# Shaping a nanobody against a glutaredoxin family protein

The surface this nanobody covers is a patch of aromatic and aliphatic side chains, drawn from loops, a strand and nearby helices and bordered by charged residues. It belongs to a glutaredoxin family protein from Ornithinimicrobium. All structures and binding effects here are computed, not measured.

Target sequence: MTKPGHDAGSGVGEMLPELDARGRSLRISVLTRPGCHLCVRAVSAVADVCDSLGDVGYAEVDIDEVAERDQQVRARYGEWVPVTFVDGTMHDYFTVDPERLREALTST

Starting nanobody: EVQLVESGGGLVQPGGSLRLSCAASGYTPNIYVMGWYRQAPGKGREFVAAITIRGSAKYADSVKGRFTISRDNSKNTVYLQMNSLRAEDTAVYYCAAVDEFSPDGAYWGQGTQVTVSS

The predicted pose of the binder on its target:
Amino acid sequence: MTKPGHDAGSGVGEMLPELDARGRSLRISVLTRPGCHLCVRAVSAVADVCDSLGDVGYAEVDIDEVAERDQQVRARYGEWVPVTFVDGTMHDYFTVDPERLREALTST
Amino acid sequence: EVQLVESGGGLVQPGGSLRLSCAASGYTPNIYVMGWYRQAPGKGREFVAAITIRGSAKYADSVKGRFTISRDNSKNTVYLQMNSLRAEDTAVYYCAAVDEFSPDGAYWGQGTQVTVSS
């Protein structure tokens, strides 16, 4: 486990580093599946927000890779991908509103 | 193209109830997920509840235990029963039909106003 505060039932938090590849604080994770247009769209929205902030990073996490270690993740989230988490807390299902995401990242 | 029409919004006192409906029409193949989002003035749009064609449902934490989503697949219609309403539930409620091929990842209704005030 690399970051406290992630949703333990998802298995996602145990696999994530504290920083993304660019050294930004990895505060956002998006649970996705290959071939998912909604997932591409959600990740694109997250990436745009992160680029505008400059100091916040994200990770895209394949649900099937997580499910190899935590089978409950597919049962809990499999019909609901993409799932966006901010600081280990579920933020949104399916779509991402950039204004709401920025608010979550900049509010106390 | 899918068209979504919401109804059932209105003014209600705190503790009251409303039932929202949303019917999908137009080109409506089997819509896998339908749901509700809401937007209060000056805030971003937030998830409220959604239900799959198989009847599996998820809710935002702020509405669990008070709101119930259901659907009638033969009518492509989703319902949101809202009980124990609070002032913080005041918002425009938008119906959504999740569709990976739409430009925005979903089709959206025009919204129905819910106002909780004494």

Numbering runs sequentially along each chain, not by an antibody scheme. At the start, the binder's CDR2 lies against target Glu79 and Trp80, CDR1 reaches target Glu79 and Phe94, and CDR3 meets target His37, Leu38, Arg41 and Phe94. The framework touches target Tyr93 and Arg100. Each step makes substitutions in the parent, meaning the best binder so far.

## Step 1: T52H, S56H, K58F and D99M

The predicted interaction between the target and this variant suffers greatly. In the parent, binder Thr52 rests against target Glu79 and Trp80, while binder Lys58 hydrogen-bonds to the backbone of target Arg76 and lies along target Trp80 and Tyr93. The new rings may crowd this area, but the variant cannot be placed reliably, and no single substitution can be blamed.

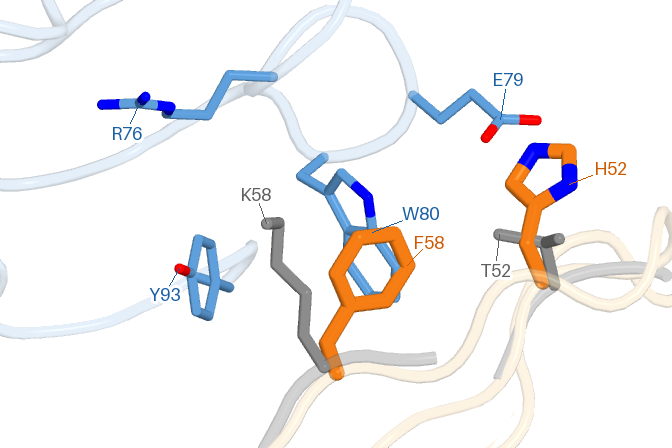
K58F and T52H are overlaid on the parent's pose near target Arg76, Glu79, Trp80 and Tyr93, with old side chains gray, new ones orange and target residues blue. Each close-up shows one of several predicted models, with close polar atoms joined by dashes; the discussion ignores those that don't recur across predictions.

## Step 2: Y32W, T52D, S56N and G105P

The computed affinity of this combination trails the parent's by a wide margin. Binder Tyr32 gives up the hydroxyl suited to its hydrogen bond with target Glu79, and binder Asp52 would bring a negative charge beside that same glutamate. Proline could also restrict CDR3. With no dependable model of the complex, these remain possibilities.

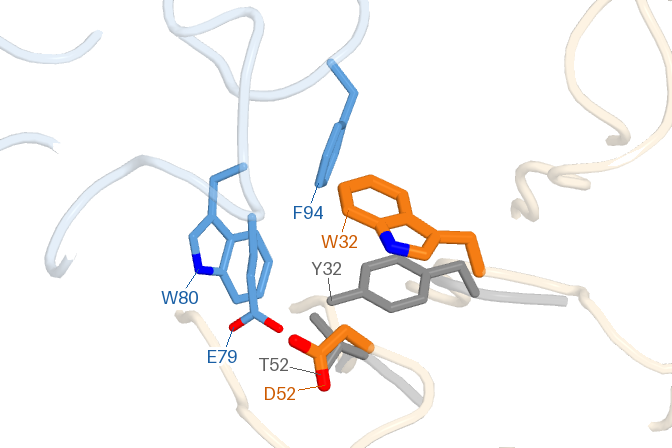
Y32W and T52D are overlaid on the parent's pose beside target Glu79, Trp80 and Phe94.

## Step 3: K58Q and F101N

This variant should bind less tightly than the parent. Glutamine is shorter than binder Lys58 and may cover target Trp80 and Tyr93 less well, while F101N removes the ring that leans on target His37. Either loss of nonpolar contact could matter, though the variant's placement is uncertain.

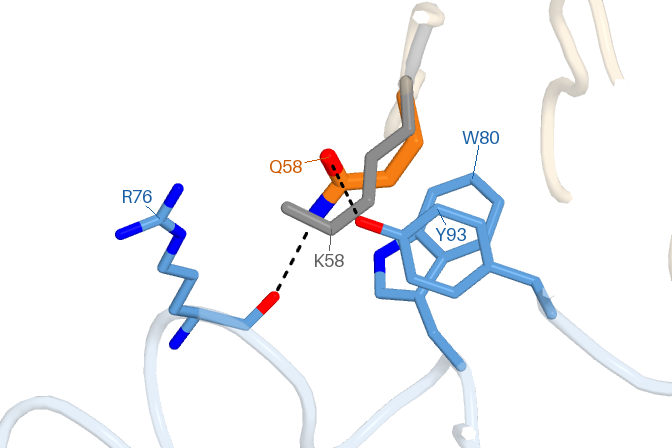
K58Q is shown with target Arg76, Trp80 and Tyr93.

## Step 4: A57T, V98R, S102N and P103D

In this binder, these substitutions boost predicted binding, and the variant becomes the parent. Binder Val98 touched target Leu38 and Phe94. Arginine in its place forms a salt bridge with target Asp92, hydrogen-bonds to target Tyr93 and Thr95, and lies against target Tyr93 and Phe94. Its long stem and charged tip seem to suit aromatics flanked by polar groups, although its contribution is not isolated.

Binder Asp103 keeps a backbone hydrogen bond to target Arg41, binder Asn102 loses one, and binder position 57 still only grazes target Trp80. The nanobody shifts, bringing its Tyr32 and Val33 into further aromatic contacts while its Tyr37 and Glu46 lose their links to target Tyr93 and Arg100.

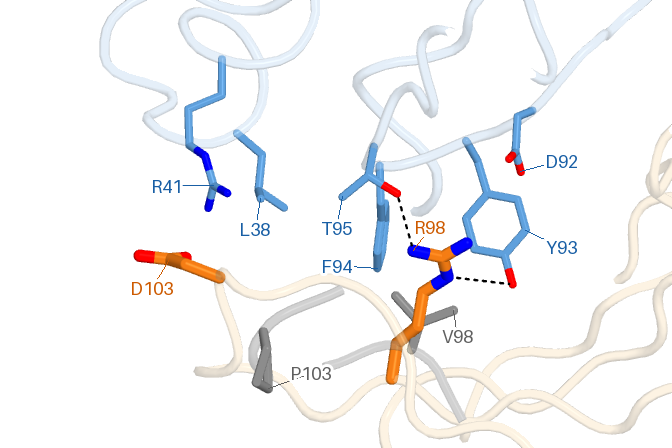
V98R and P103D appear near target Arg41, Asp92, Tyr93, Phe94 and Thr95, with the earlier binder overlaid on the new pose.

## Step 5: Y32W and S56N

The modelled interaction with the target suffers badly. Binder Tyr32 had hydrogen-bonded to target Glu79 and touched target Phe94, and binder Ser56 had hydrogen-bonded to target Trp80. Both replacements can form hydrogen bonds, but perhaps not with the same geometry. No reliable complex emerges to show which matters more.

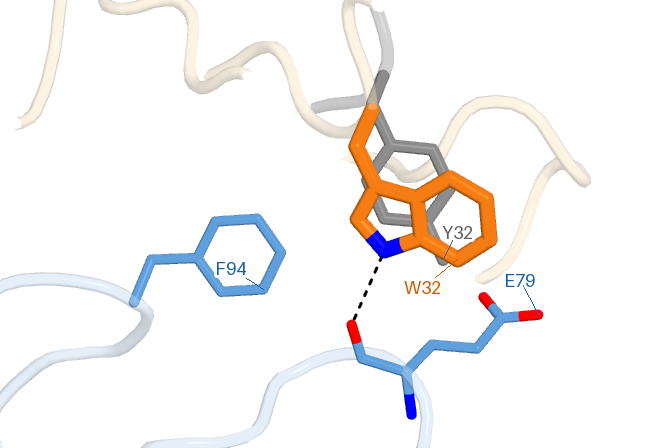
Y32W is shown with target Glu79 and Phe94.

## Step 6: V33L and K58V

The predicted affinity of this pair falls far below the parent's. Binder Val33 nestles among target Trp80, Tyr93 and Phe94, where leucine may be too large. Binder Lys58 stretches across target Tyr77, Trp80 and Met90, where valine may be too short. Both readings are tentative, since the variant has no well-defined position.

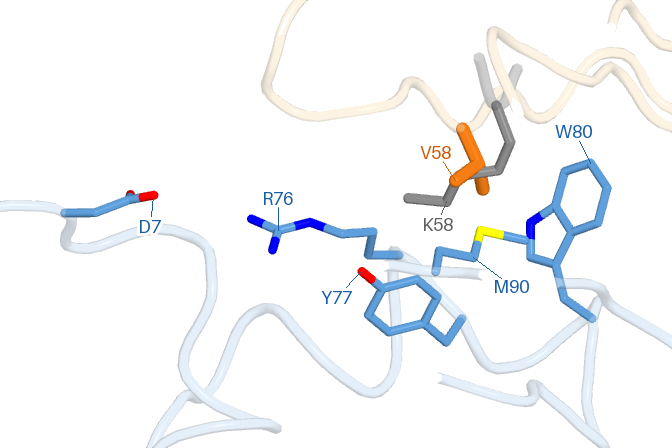
K58V is shown with target Arg76, Tyr77, Trp80 and Met90.

## Step 7: T52I

The T52I variant is expected to bind much less tightly than the parent. Binder Thr52 sits against target Glu79 and Trp80. Isoleucine keeps the branching but replaces the hydroxyl with an ethyl group, and this alone leaves no convincing bound arrangement. The site apparently needs threonine's small size, its polarity, or both.

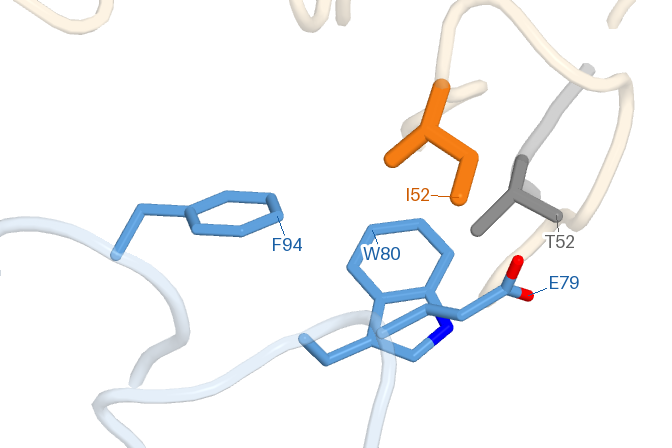
T52I is shown with target Glu79, Trp80 and Phe94.

## Step 8: K58I

In this binder, K58I boosts computed binding and is carried forward. Isoleucine keeps the contacts with target Tyr77, Trp80 and Met90 but gives up the hydrogen bond to the backbone of target Arg76. Elsewhere, binder Tyr32 loses its hydrogen bond to target Glu79, and binder Arg98 its salt bridge to target Asp92.

A gain despite these losses suggests that this nonpolar patch prefers a fitted hydrocarbon to a charge that must be partly withdrawn from water. The valine of step 6 may have been too small, or undermined by V33L.

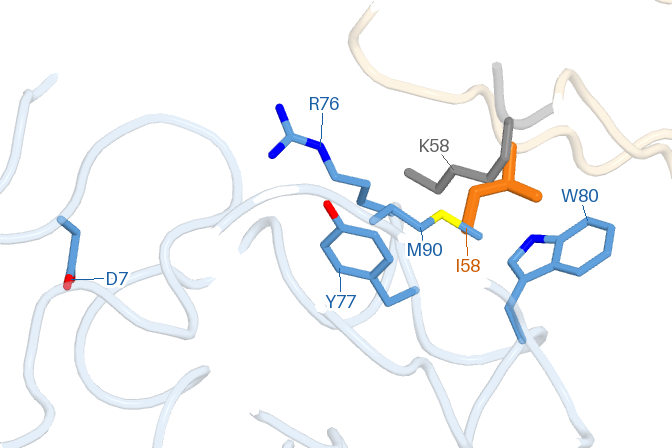
K58I is shown with target Arg76, Tyr77, Trp80 and Met90.

## Step 9: V33E, T52Y, S56L and D103N

The predicted interaction suffers severely, and the nanobody adopts a different pose. Binder Glu33 pairs with target Arg69, whereas valine lay among the aromatics. Binder positions 52 and 56 leave target Trp80 and Glu79 for target Glu14 and Met15. Binder position 103 trades a salt bridge with target Arg41 for a hydrogen bond to the backbone of target Asp62. Charge and bulk plausibly spoil the original fit, and new contacts need not mean a better interface.

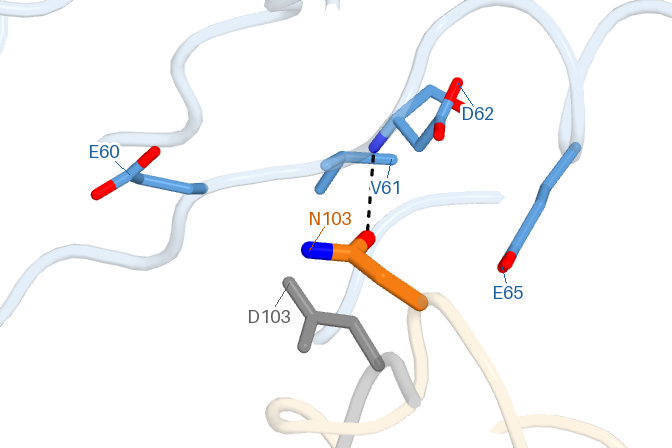
D103N appears near target Glu60, Val61, Asp62 and Glu65, with the earlier binder overlaid on the new pose.

## Step 10: I58W and R98Y

The affinity computed for this pair lags far behind the parent's. Tryptophan may overfill the space that binder Ile58 occupies beside target Tyr77, Trp80 and Met90. Tyrosine is unlikely to reproduce the hydrogen bonds from binder Arg98 to both target Tyr93 and Thr95. The modelled complex is too uncertain to confirm either idea.

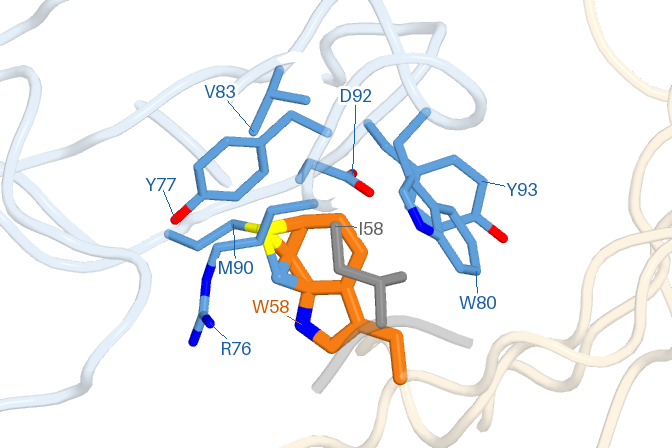
I58W is shown with target Tyr77, Trp80, Met90 and Tyr93.

## Step 11: T52W

The T52W variant should bind far more weakly than the parent. Binder Thr52 already touches target Trp80, and with an indole in its place the nanobody has no trustworthy pose. Together with T52I, this points to limited room, which could also explain the poor predictions for combinations carrying histidine or tyrosine here.

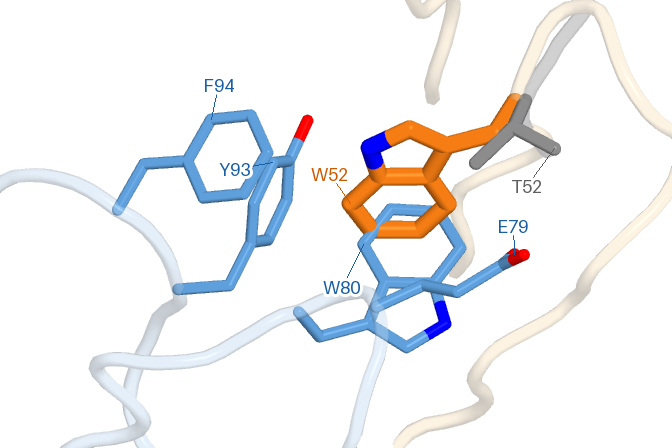
T52W is overlaid on the parent's pose beside target Glu79, Trp80, Tyr93 and Phe94.

## Step 12: Y32R, I51K, I58E and D104V

In this binder, these substitutions sharply reduce predicted binding. Binder Glu58 would put a charge against the nonpolar patch around target Met90. Y32R removes a ring from target Phe94, and D104V removes the acid paired with target Arg41. Binder Ile51 had hardly any target contact. The variant's placement is unresolved, and the causes cannot be separated.

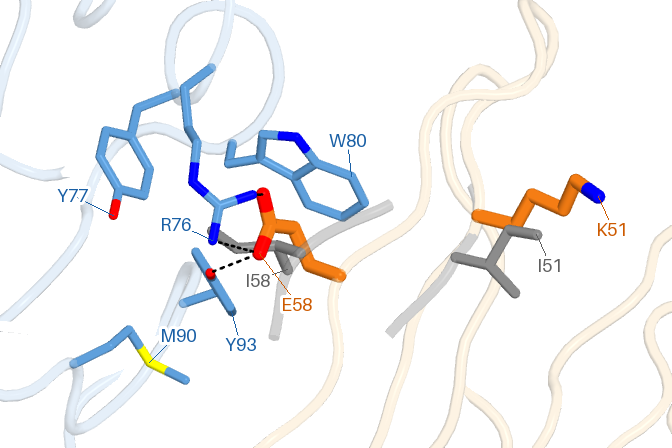
I58E and I51K are shown with target Tyr77, Trp80, Met90 and Tyr93.

## Step 13: I51K, S56H, T57R and R98V

The computed interaction with the target suffers heavily. Returning binder position 98 to valine removes the side chain that hydrogen-bonds to target Tyr93 and Thr95, and S56H may disturb a hydrogen bond to target Glu79. The binder also gains two long cations at positions that only skim target Trp80. No clear bound structure shows how they settle.

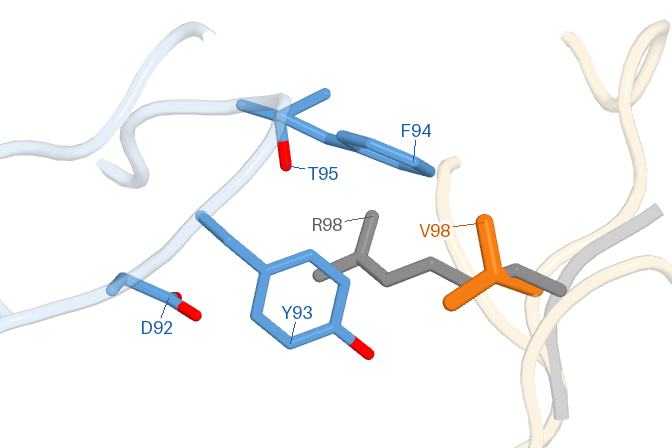
R98V is overlaid on the parent's pose beside target Asp92, Tyr93, Phe94 and Thr95.

## Step 14: I51L, T52R, T57M and I58H

The expected affinity of this variant is far below the parent's. Binder Arg52 puts a long side chain where threonine fits against target Trp80, and binder His58 offers a more polar face than isoleucine to target Tyr77 and Met90. The pose is undetermined, but the earlier single substitutions suggest that bulk at binder position 52 could suffice.

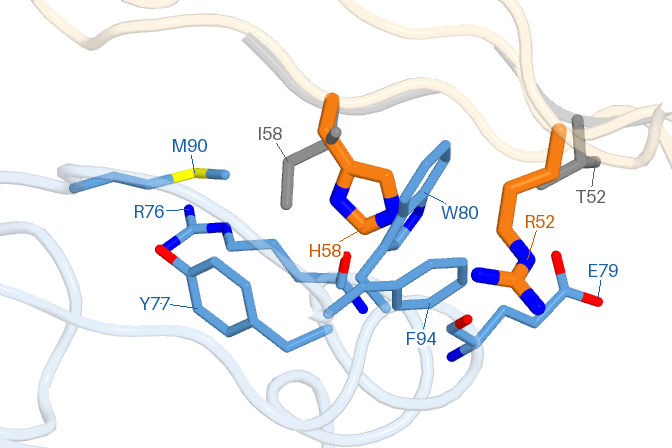
I58H and T52R are overlaid on the parent's pose beside target Tyr77, Glu79, Trp80 and Met90.

## Step 15: I58S and R98Y

This variant is predicted to bind much less tightly than the parent. Serine offers little of the hydrocarbon that binder Ile58 presents to target Tyr77, Trp80 and Met90, and no credible pose results. R98Y is shared with step 10, so losing the arginine may be the common cause, although binder position 58 changes both times.

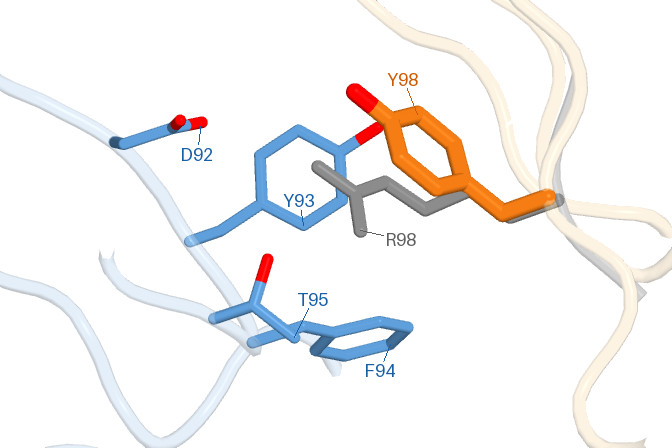
R98Y is overlaid on the parent's pose beside target Asp92, Tyr93, Phe94 and Thr95.

## Step 16: S56F and D104Y

In this binder, the pair boosts modelled binding, and both substitutions are kept. Binder Phe56 rests against target Glu79, where serine made a hydrogen bond. Binder Tyr104 covers target Leu38 and Phe94, where aspartate had instead paired with target Arg41. Binder Arg54 also loses its salt bridge to target Glu79. Added nonpolar burial plausibly outweighs polar links that compete with water, but neither ring can take sole credit.

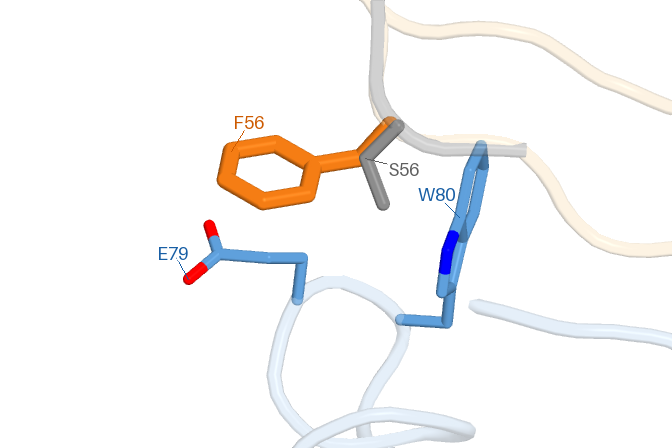
S56F is shown with target Glu79 and Trp80.

## What this target wants from a binder

The best design comes from step 16 and is predicted to bind far better than the start. It carries S56F, A57T, K58I, V98R, S102N, P103D and D104Y.

Final sequence: EVQLVESGGGLVQPGGSLRLSCAASGYTPNIYVMGWYRQAPGKGREFVAAITIRGFTIYADSVKGRFTISRDNSKNTVYLQMNSLRAEDTAVYYCAARDEFNDYGAYWGQGTQVTVSS

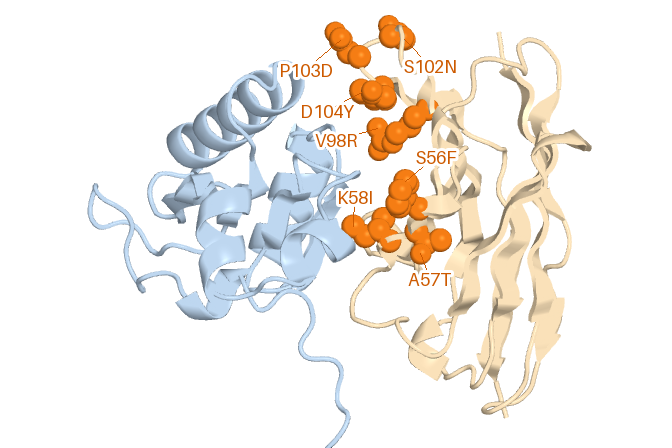
The whole final complex shows the target in pale blue, the binder in pale orange and side chains that differ from the start as orange spheres.

The predictions favor compact side chains around target Trp80. Binder Val33, Ala50 and Thr52 fit against it, and a medium-sized aliphatic, binder Ile58, spans target Tyr77, Trp80 and Met90. The evidence is firmest at binder positions 52 and 58, where substitutions are tested alone.

Around this core, they favor binder aromatics: Tyr32 on target Phe94, Phe47 on target Met90 and Tyr93, Phe56 on target Glu79, and Tyr104 on target Leu38 and Phe94. Charges fit where they have partners. Binder Arg98 hydrogen-bonds to target Tyr93 and Thr95 and, in the final model, again pairs with target Asp92, while binder Asp103 pairs with target Arg41.

The predictions most clearly disfavor enlarging binder Thr52. With less certainty, since these changes come in combinations, they also disfavor replacing binder Tyr32, Val33 or Arg98, or putting a small, acidic or aromatic side chain at binder position 58.